Student: A tryptophan sits just ahead of the paired cysteines in this thioredoxin from Burkholderiales, on the surface a 64-residue minibinder is modelled to cover.

The target is: MAPLLVACLCAQWCGICRDWRAGFDALAAQLPPNVAVRWAWIDVEDCADALGDFEPPNFPVLAVQRGGDLLYCAPLPQQPALWLRVLTELARVDGAAARQLAQQAAKAGLPDLRSLI

The starting binder is: QDVESLSDKEFFEYIEELRSERTQKIIAEENYKDGEDREKMEAYQRRRRRRRRRRKGGGKKKKQ

Here is the predicted structure of the unmutated complex.
Amino acid sequence: MAPLLVACLCAQWCGICRDWRAGFDALAAQLPPNVAVRWAWIDVEDCADALGDFEPPNFPVLAVQRGGDLLYCAPLPQQPALWLRVLTELARVDGAAARQLAQQAAKAGLPDLRSLI
Amino acid sequence: QDVESLSDKEFFEYIEELRSERTQKIIAEENYKDGEDREKMEAYQRRRRRRRRRRKGGGKKKKQ
């Protein structure tokens, strides 16, 4: 199964984002070793044109993709335990549950994460 | 809330509530209640809307 591509979308001008960066970077060491993840920090000003109509109401934003399938895209409070729980649940999801999550995630209007990294 | 103790069903319900527009508005008001971060967020949103209008051809045609 393809690894999860896990991105935090944030902005350098945002104090909340600057404060969260260390916690985001530390998640890899706290995730169970059987979960294969590629991690990315994406500054929304660096890829503003590529983001098209994407306009989040909050930062940080968690976006998670497997292959070409976006499974999650929404602001998520900057709490390590919450991010870890979301990631472990997304790593287990398949079938109809994955399709339902993808339908909700698509509403965010985020382009394919692979094009932003 | 202690997300580690939630059942899978409770957790997905919690995540769905977090994604709601109502809850995100509450979180945004807390995150940006200080004037500096609020103004920077508002300026960012204005830049996004302006860029979107240009990309979709809402403005006049320009060469450069």
């Amino acid at each position: 199964m393809a690894p999860l591509l896990v991105a935090c979308l944030c902005a350098q001008w945002c104090g909340i984002c600057r404060d969260w960066r260390a916690g985001f970077d530390a998640l890899a060491a706290q995730l169970p070793p059987n979960v294969a993840v590629r991690w990315a920090w994406i500054d929304v000003e660096d890829c503003a044109d590529a983001l098209g109509d994407f306009e989040p109401p909050n930062f940080p934003v968690l976006a998670v993709q497997r292959g070409g399938d976006l499974l999650y895209c929404a602001p998520l409070p900057q709490q390590p335990a919450l991010w870890l729980r979301v990631l472990t649940e997304l790593a287990r999801v398949d079938g109809a549950a994955a399709r339902q999550l993808a339908q909700q995630a698509a509403k965010a209007g985020l382009p394919d994460l692979r094009s932003l990294i | 809330q202690d997300v580690e103790s939630l059942s899978d069903k409770e957790f997905f319900e919690y995540i769905e509530e977090l994604r709601s527009e109502r809850t995100q508005k509450i979180i945004a008001e807390e995150n940006y209640k200080d004037g500096e971060d609020r103004e920077k967020m508002e300026a960012y949103q204005r830049r996004r809307r302006r860029r979107r209008r240009r990309r979709k051809g809402g403005g006049k045609k320009k060469k450069q």

How do they meet?

Tutor: All structures and binding effects here come from evaluating computer-built interfaces, with nothing measured. The binder's third helix runs from that tryptophan, target Trp13, along an acidic stretch. Its second helix lies by target Asn58, while its opening loop and first helix meet the target helix bearing Arg85.

Student: What does Val3Leu + Asn31Val do? Binder Val3 touches target Ala81 and Leu82, and binder Asn31 touches target Ile16.

Tutor: It scores below the starting design, which remains the incumbent. Val31 keeps its contact, and Leu3 retains a backbone hydrogen bond to target Arg85 but leaves Ala81. Leucine may fit less neatly, though either substitution could be responsible.

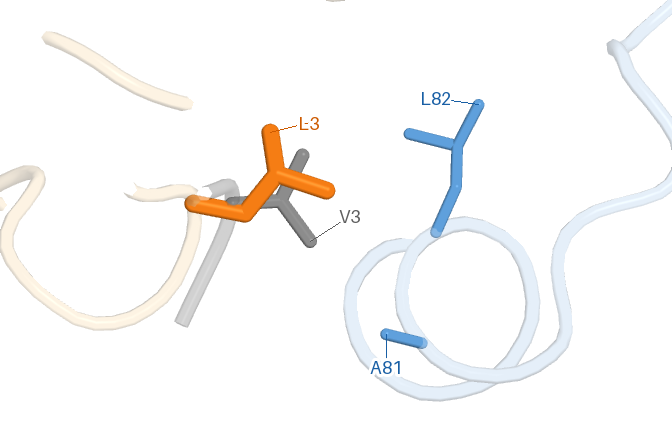
Binder Val3Leu beside target Ala81 and Leu82, with the old side chain gray, the new one orange and target residues blue. These views use one predicted model apiece and draw its polar contacts as dashes; only those that persist from model to model count as bonds in the text.

Student: And Arg51Tyr, in the third helix? The arginine rests against target Ala48 and forms a salt bridge with Asp49.

Tutor: It is predicted to be tolerated, and the incumbent stays. Tyrosine only grazes target Asp49, so that bridge seems dispensable.

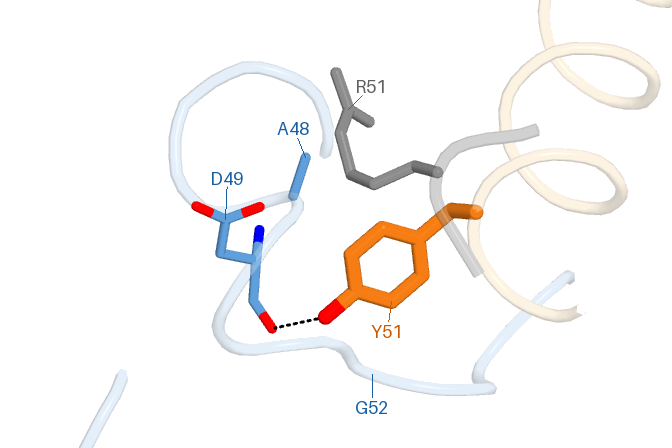
Binder Arg51Tyr near target Ala48, Asp49 and Gly52.

Student: Glu16Leu changes a first-helix residue that just brushes target Gln104. Does it matter?

Tutor: The predicted effect is neutral, so it is not kept. Leucine skims target Gln100, Leu101 and Gln104, probably too lightly to bury much surface.

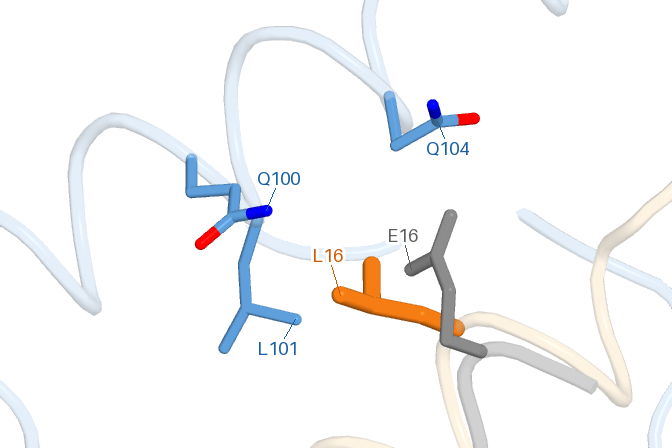
Binder Glu16Leu near target Gln100, Leu101 and Gln104.

Student: What about Leu6Arg + Lys40Leu? The backbone of binder Leu6 hydrogen-bonds to target Arg85, and binder Lys40 lies against target Trp13.

Tutor: The calculation disfavors this mutant. Leu40 still meets the tryptophan, but Arg6 has no lasting contact. A positive charge near target Arg85 may unsettle the binder's loop, although the pair leaves the cause open.

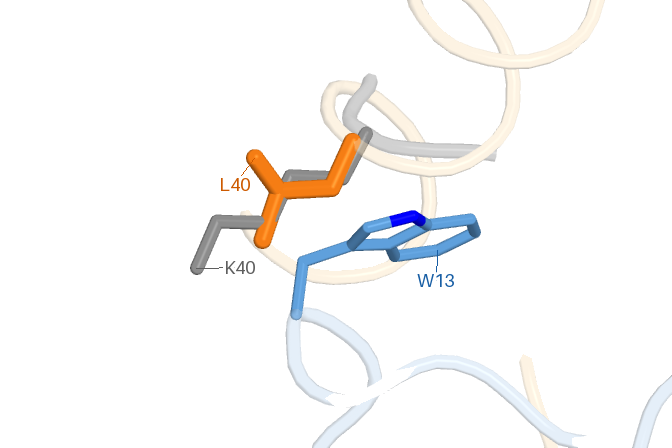
Binder Lys40Leu beside target Trp13.

Student: How does Phe11Leu + Arg47Met fare? Binder Phe11, in the first helix, sits among target Leu82, Arg85, Val86 and Glu89, while binder Arg47 pairs with target Glu45.

Tutor: It is predicted to bind worse. Leu11 no longer reaches target Leu82, and uncharged Met47 hardly meets Glu45. Reduced packing, the lost salt bridge or both could explain it.

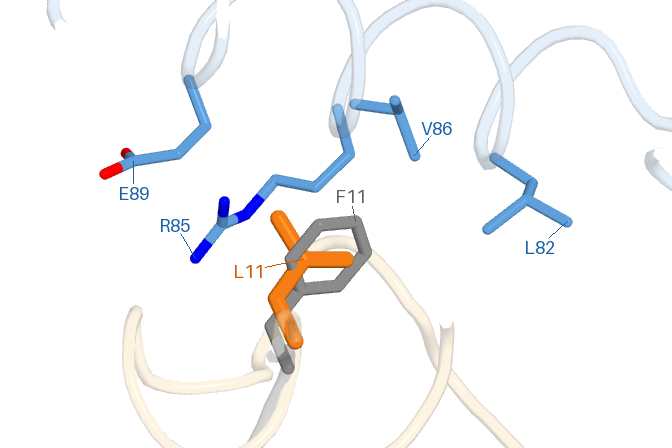
Binder Phe11Leu among target Leu82, Arg85, Val86 and Glu89.

Student: Binder Arg49 has a salt bridge to target Glu55. What happens with Arg49Trp?

Tutor: It scores level with the incumbent and is set aside. The tryptophan finds no stable partner. Binder Arg52 also pairs with target Glu55, which may make the loss affordable.

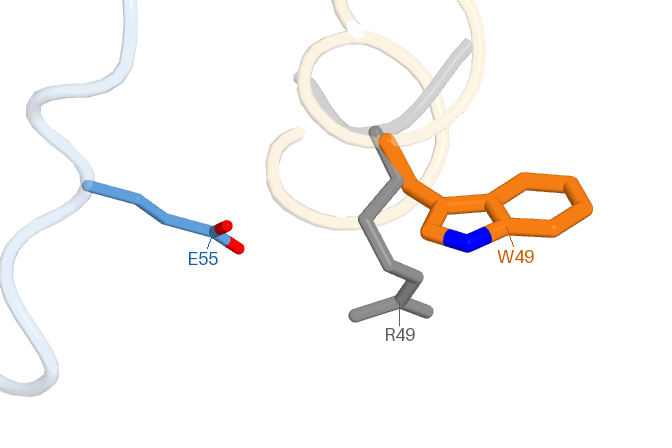
Binder Arg49Trp near target Glu55.

Student: And Tyr32Phe, in the second helix? The tyrosine touches target Ile16 and hydrogen-bonds to the backbone of Phe59.

Tutor: This mutant is favored by the calculation and becomes the incumbent. The ring trades those contacts for target Cys14 and Asn58, and binder Asp37 also reaches Cys14. Without a hydroxyl to satisfy, the ring may settle more comfortably by the cysteine.

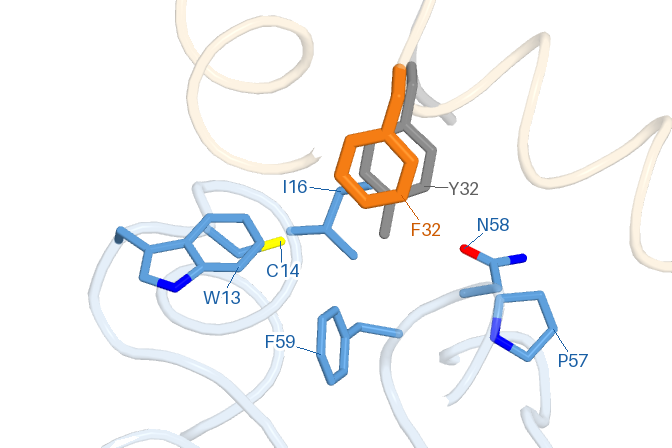
Binder Tyr32Phe among target Cys14, Ile16, Asn58 and Phe59.

Student: What of Glu4Asp + Asp37Glu? Binder Glu4 now touches target Ala81, while binder Asp37 meets target Cys14 and hydrogen-bonds to the Gly15 backbone.

Tutor: The predicted effect is positive, and both are carried forward with Phe32. Asp4 only brushes target Ala81 and Arg85. Glu37 keeps the hydrogen bond but leaves Cys14, and binder Lys40 approaches the similarly charged target Arg18. These contacts do not explain the gain, and neither substitution can be credited alone.

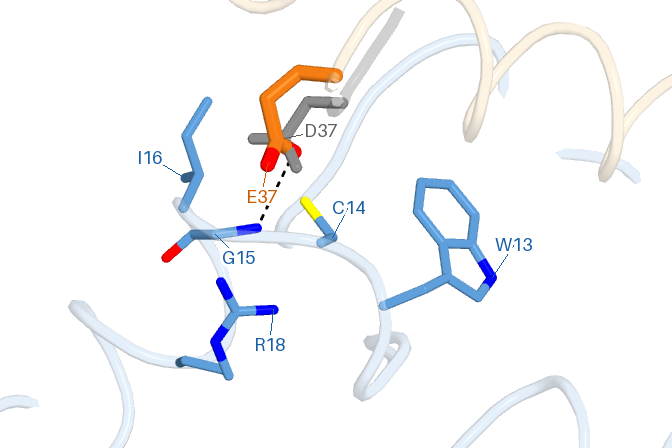
Binder Asp37Glu near target Cys14, Gly15 and Arg18.

Student: Binder Ala28 rests against target Asn58. What does Ala28Phe bring?

Tutor: No appreciable predicted change, so alanine stays. Phe28 makes a backbone hydrogen bond to target Asn58, and binder Glu37 gains a salt bridge to target Arg18, but binder Asn31 loses its bond to Asn58. Gains and losses may cancel.

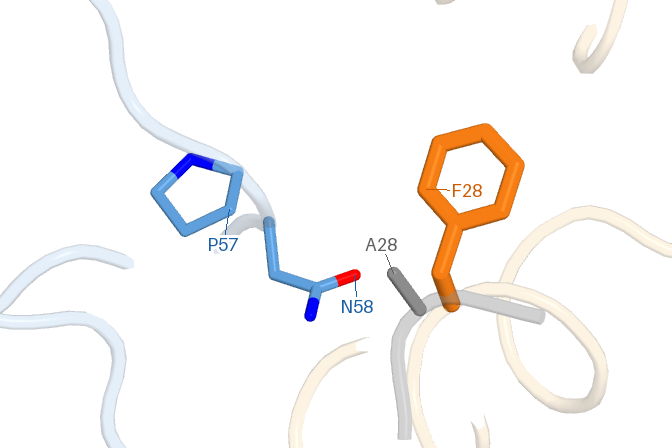
Binder Ala28Phe beside target Pro57 and Asn58.

Student: And Phe11Leu + Arg51Tyr? In the incumbent, Phe11 contacts target Arg85, Val86 and Glu89, and Arg51 contacts target Ala48 and Asp49.

Tutor: It scores below the incumbent. Leu11 loses target Glu89, while Tyr51 lies against target Asp49 and Gly52, bonding to the Asp49 backbone. Since Arg51Tyr alone is neutral in the starting design, losing the broad ring at position 11 is the likelier cause.

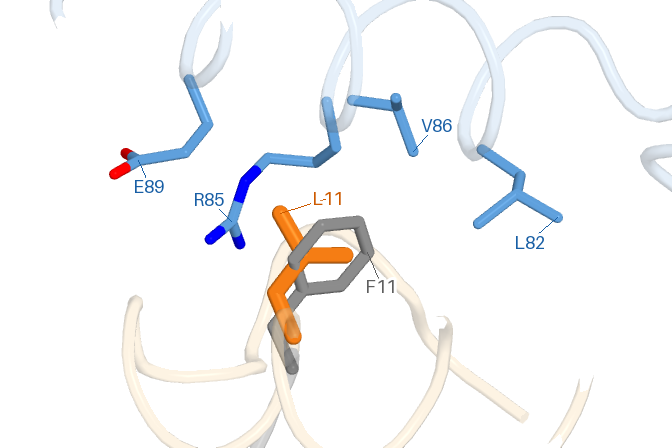
Binder Phe11Leu beside target Leu82, Arg85, Val86 and Glu89.

Student: How about Phe32Gln + Arg51Tyr? The phenylalanine touches target Cys14, and the arginine bridges to target Asp49.

Tutor: The predicted effect is negative. Gln32 merely grazes target Pro57, and Tyr51 skims target Ala48 and Asp49. I suspect the polar glutamine, which seems a poor replacement for a nonpolar ring beside the cysteine.

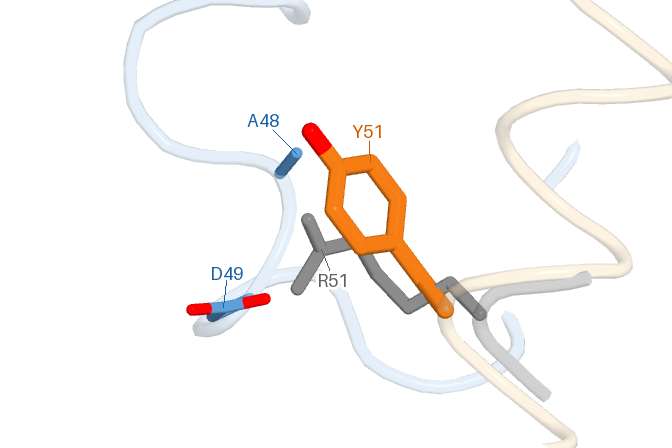
Binder Arg51Tyr beside target Ala48 and Asp49.

Student: What does Val3Ala + Gln24His do? Binder Val3 meets target Ala81 and Leu82. Binder Gln24, in the second helix, hydrogen-bonds to target Asn58 and touches Pro75.

Tutor: It is predicted to bind far worse. Ala3 loses target Ala81, and His24 sits against target Pro57 and Pro75 without the hydrogen bond. Both losses may contribute.

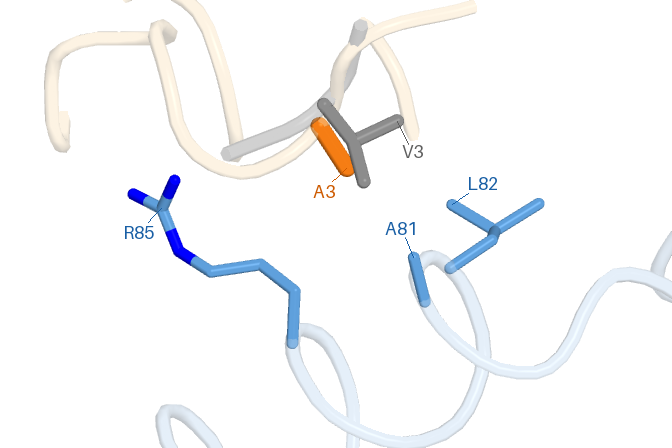
Binder Val3Ala near target Ala81, Leu82 and Arg85.

Student: And Arg19Gln + Gln24His? Binder Arg19 lies on target Tyr72 and Ala74, and Gln24 has that bond to target Asn58.

Tutor: This scores far below the incumbent. Gln19 keeps both neighbors and adds target Gln104, whereas His24 retains only target Pro75. The missing hydrogen bond is a plausible cause, but the contacts leave the size of the drop unexplained.

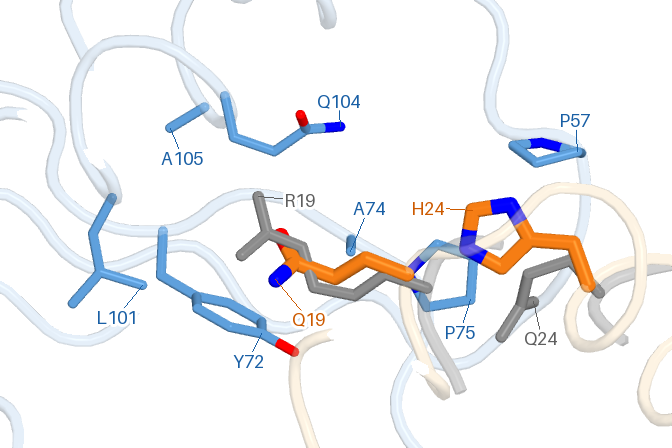
Binder Arg19Gln + Gln24His near target Tyr72, Ala74, Pro75 and Gln104.

Student: What about Arg48Tyr + Arg55Thr? Binder Arg48 hydrogen-bonds to the target backbone at Ala48, Gly52 and Phe54, and binder Arg55 pairs with target Asp53.

Tutor: It is predicted to be damaging. Tyr48 lies along target Asp53, Phe54 and Glu55 without those bonds, and Thr55 has no persistent contact. Arginine can donate to several backbone carbonyls at once, which tyrosine cannot, though the lost salt bridge may matter too.

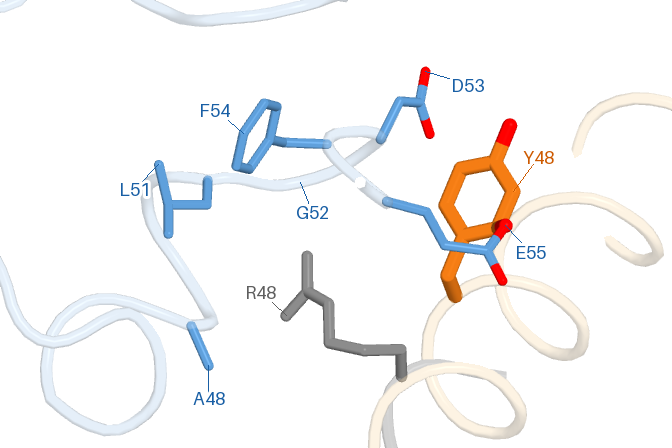
Binder Arg48Tyr among target Ala48, Gly52, Asp53, Phe54 and Glu55.

Student: How does Arg51Tyr fare alone in this incumbent, where the arginine still pairs with target Asp49?

Tutor: It scores about the same, and arginine stays. Tyrosine contacts target Asp49 and Gly52 and bonds to the Asp49 backbone. The position appears to accept either residue, strengthening the case against Phe11Leu and Phe32Gln.

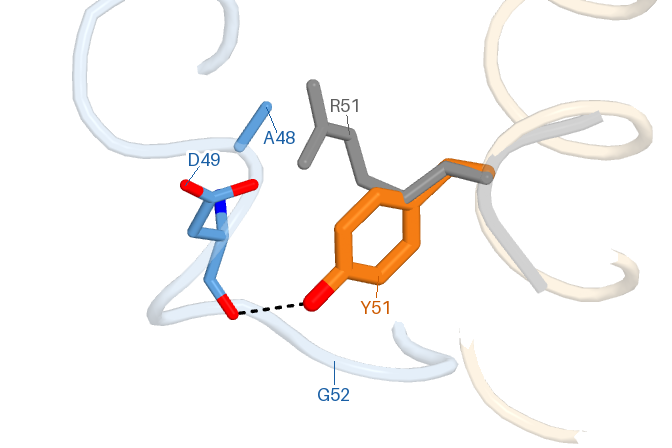
Binder Arg51Tyr alongside target Ala48, Asp49 and Gly52.

Student: And Leu6Asp + Asp8Tyr? Binder Leu6 bonds through its backbone to target Arg85, and binder Asp8 forms salt bridges with target Arg85 and Arg92.

Tutor: The calculation strongly disfavors it. Asp6 makes no lasting contact, and Tyr8 gives up the bridges, bonding to the target Arg92 backbone and touching Val93 and Ala97. Binder Val3 loses its contacts too, suggesting that the pair dislodges the opening loop.

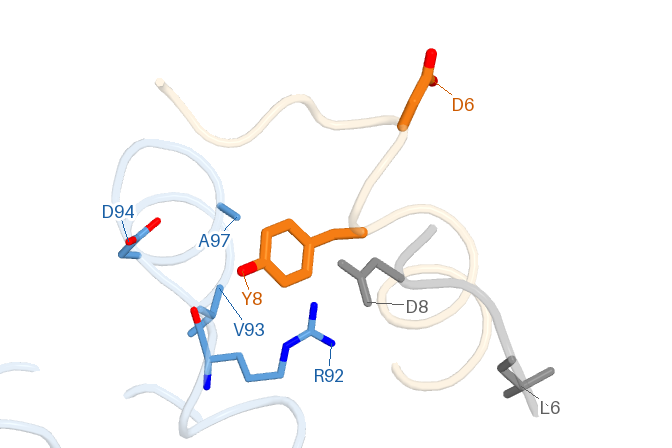
Binder Leu6Asp + Asp8Tyr near target Arg92, Val93, Asp94 and Ala97, with the old binder laid onto the new pose.

Student: Binder Lys56 has no regular partner on the target. What does Lys56His change?

Tutor: The predicted effect is negligible, and it is not adopted. Histidine touches and hydrogen-bonds to target Asp53, but at the interface's edge such a bond may simply replace one to water.

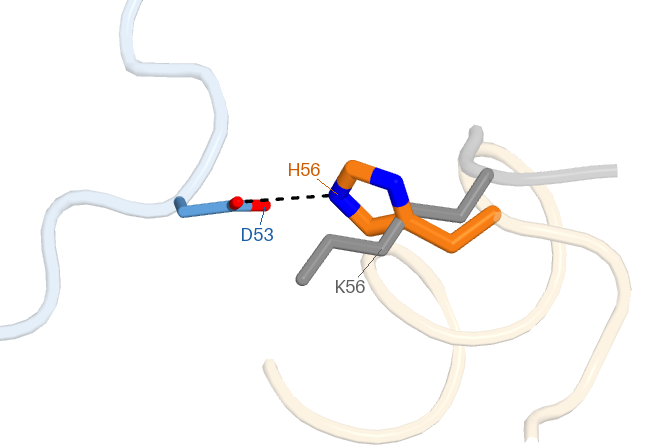
Binder Lys56His beside target Asp53.

Student: What of Glu37Phe, where the glutamate bonds to the backbone of target Gly15?

Tutor: It is predicted to bind worse. Phe37 exchanges that bond for contact with target Cys14 and Ile16. Binder Phe32 loses target Cys14, and binder Gln24 loses its bond to target Asn58, so the added ring may crowd its neighbors.

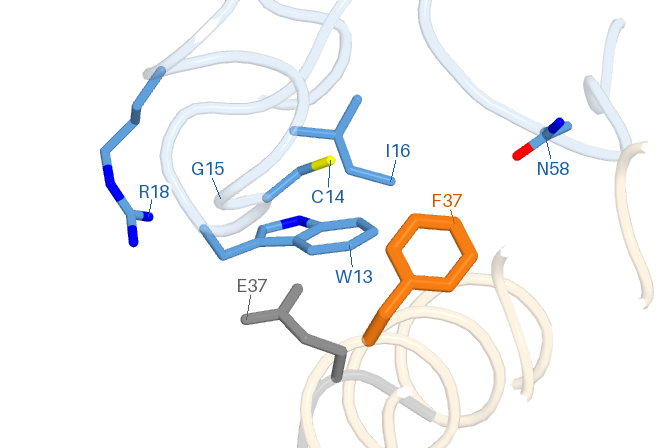
Binder Glu37Phe among target Cys14, Gly15, Ile16 and Asn58.

Student: And Gln24His by itself, given the glutamine's contacts with target Asn58 and Pro75?

Tutor: It scores below the incumbent. Histidine keeps target Pro75 but again loses the Asn58 bond, perhaps because its rigid ring cannot mimic the flexible amide. The drop is smaller than in either paired mutant, so Val3Ala and Arg19Gln probably add costs there.

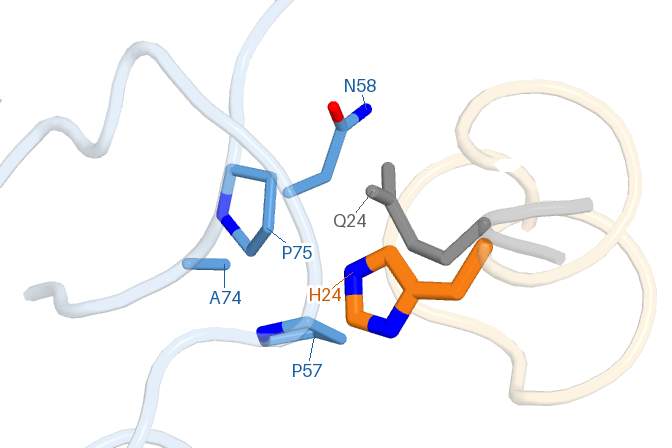
Binder Gln24His near target Pro57, Asn58, Ala74 and Pro75.

Student: Which design comes out best overall?

Tutor: The one carrying Glu4Asp + Tyr32Phe + Asp37Glu. It is predicted to bind far better than the start, with a confidently modelled interface.

Its sequence is: QDVDSLSDKEFFEYIEELRSERTQKIIAEENFKDGEEREKMEAYQRRRRRRRRRRKGGGKKKKQ

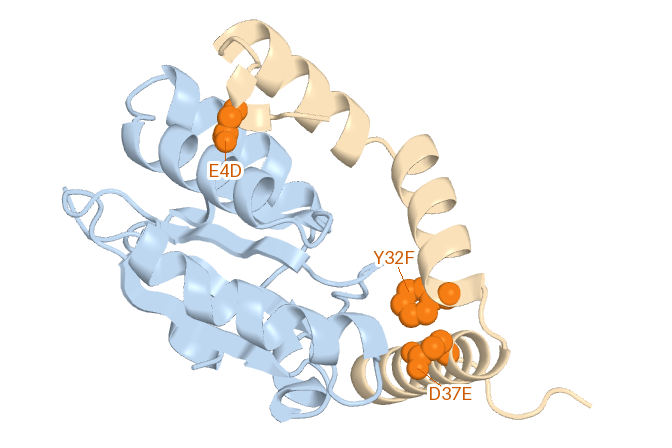
The final complex, with the target pale blue, the binder pale orange and the substituted side chains as orange spheres.

Student: What does this target want from a binder?

Tutor: Around target Arg85, the predictions favor keeping binder Val3 and Leu6 in the loop, an acidic Asp8 for target Arg85 and Arg92, and an aromatic Phe11. Along the acidic stretch, they favor binder Arg48 bonding to the target backbone, together with Arg55. Those preferences, like that for binder Arg19, rest on paired substitutions.

Single substitutions support glutamine at binder position 24 for target Asn58, phenylalanine over tyrosine at 32 beside target Cys14, and glutamate over phenylalanine at 37 by target Gly15. Binder Met41 and Tyr44 cover target Trp13 and Phe59 in the model, though neither is varied.

Binder positions 16, 28, 49, 51 and 56 accept the replacements tried without gain. The predictions argue against histidine at 24, a polar residue at 32, a bulky ring at 37, smaller side chains at 3 and 11, and disturbing the network around target Arg85.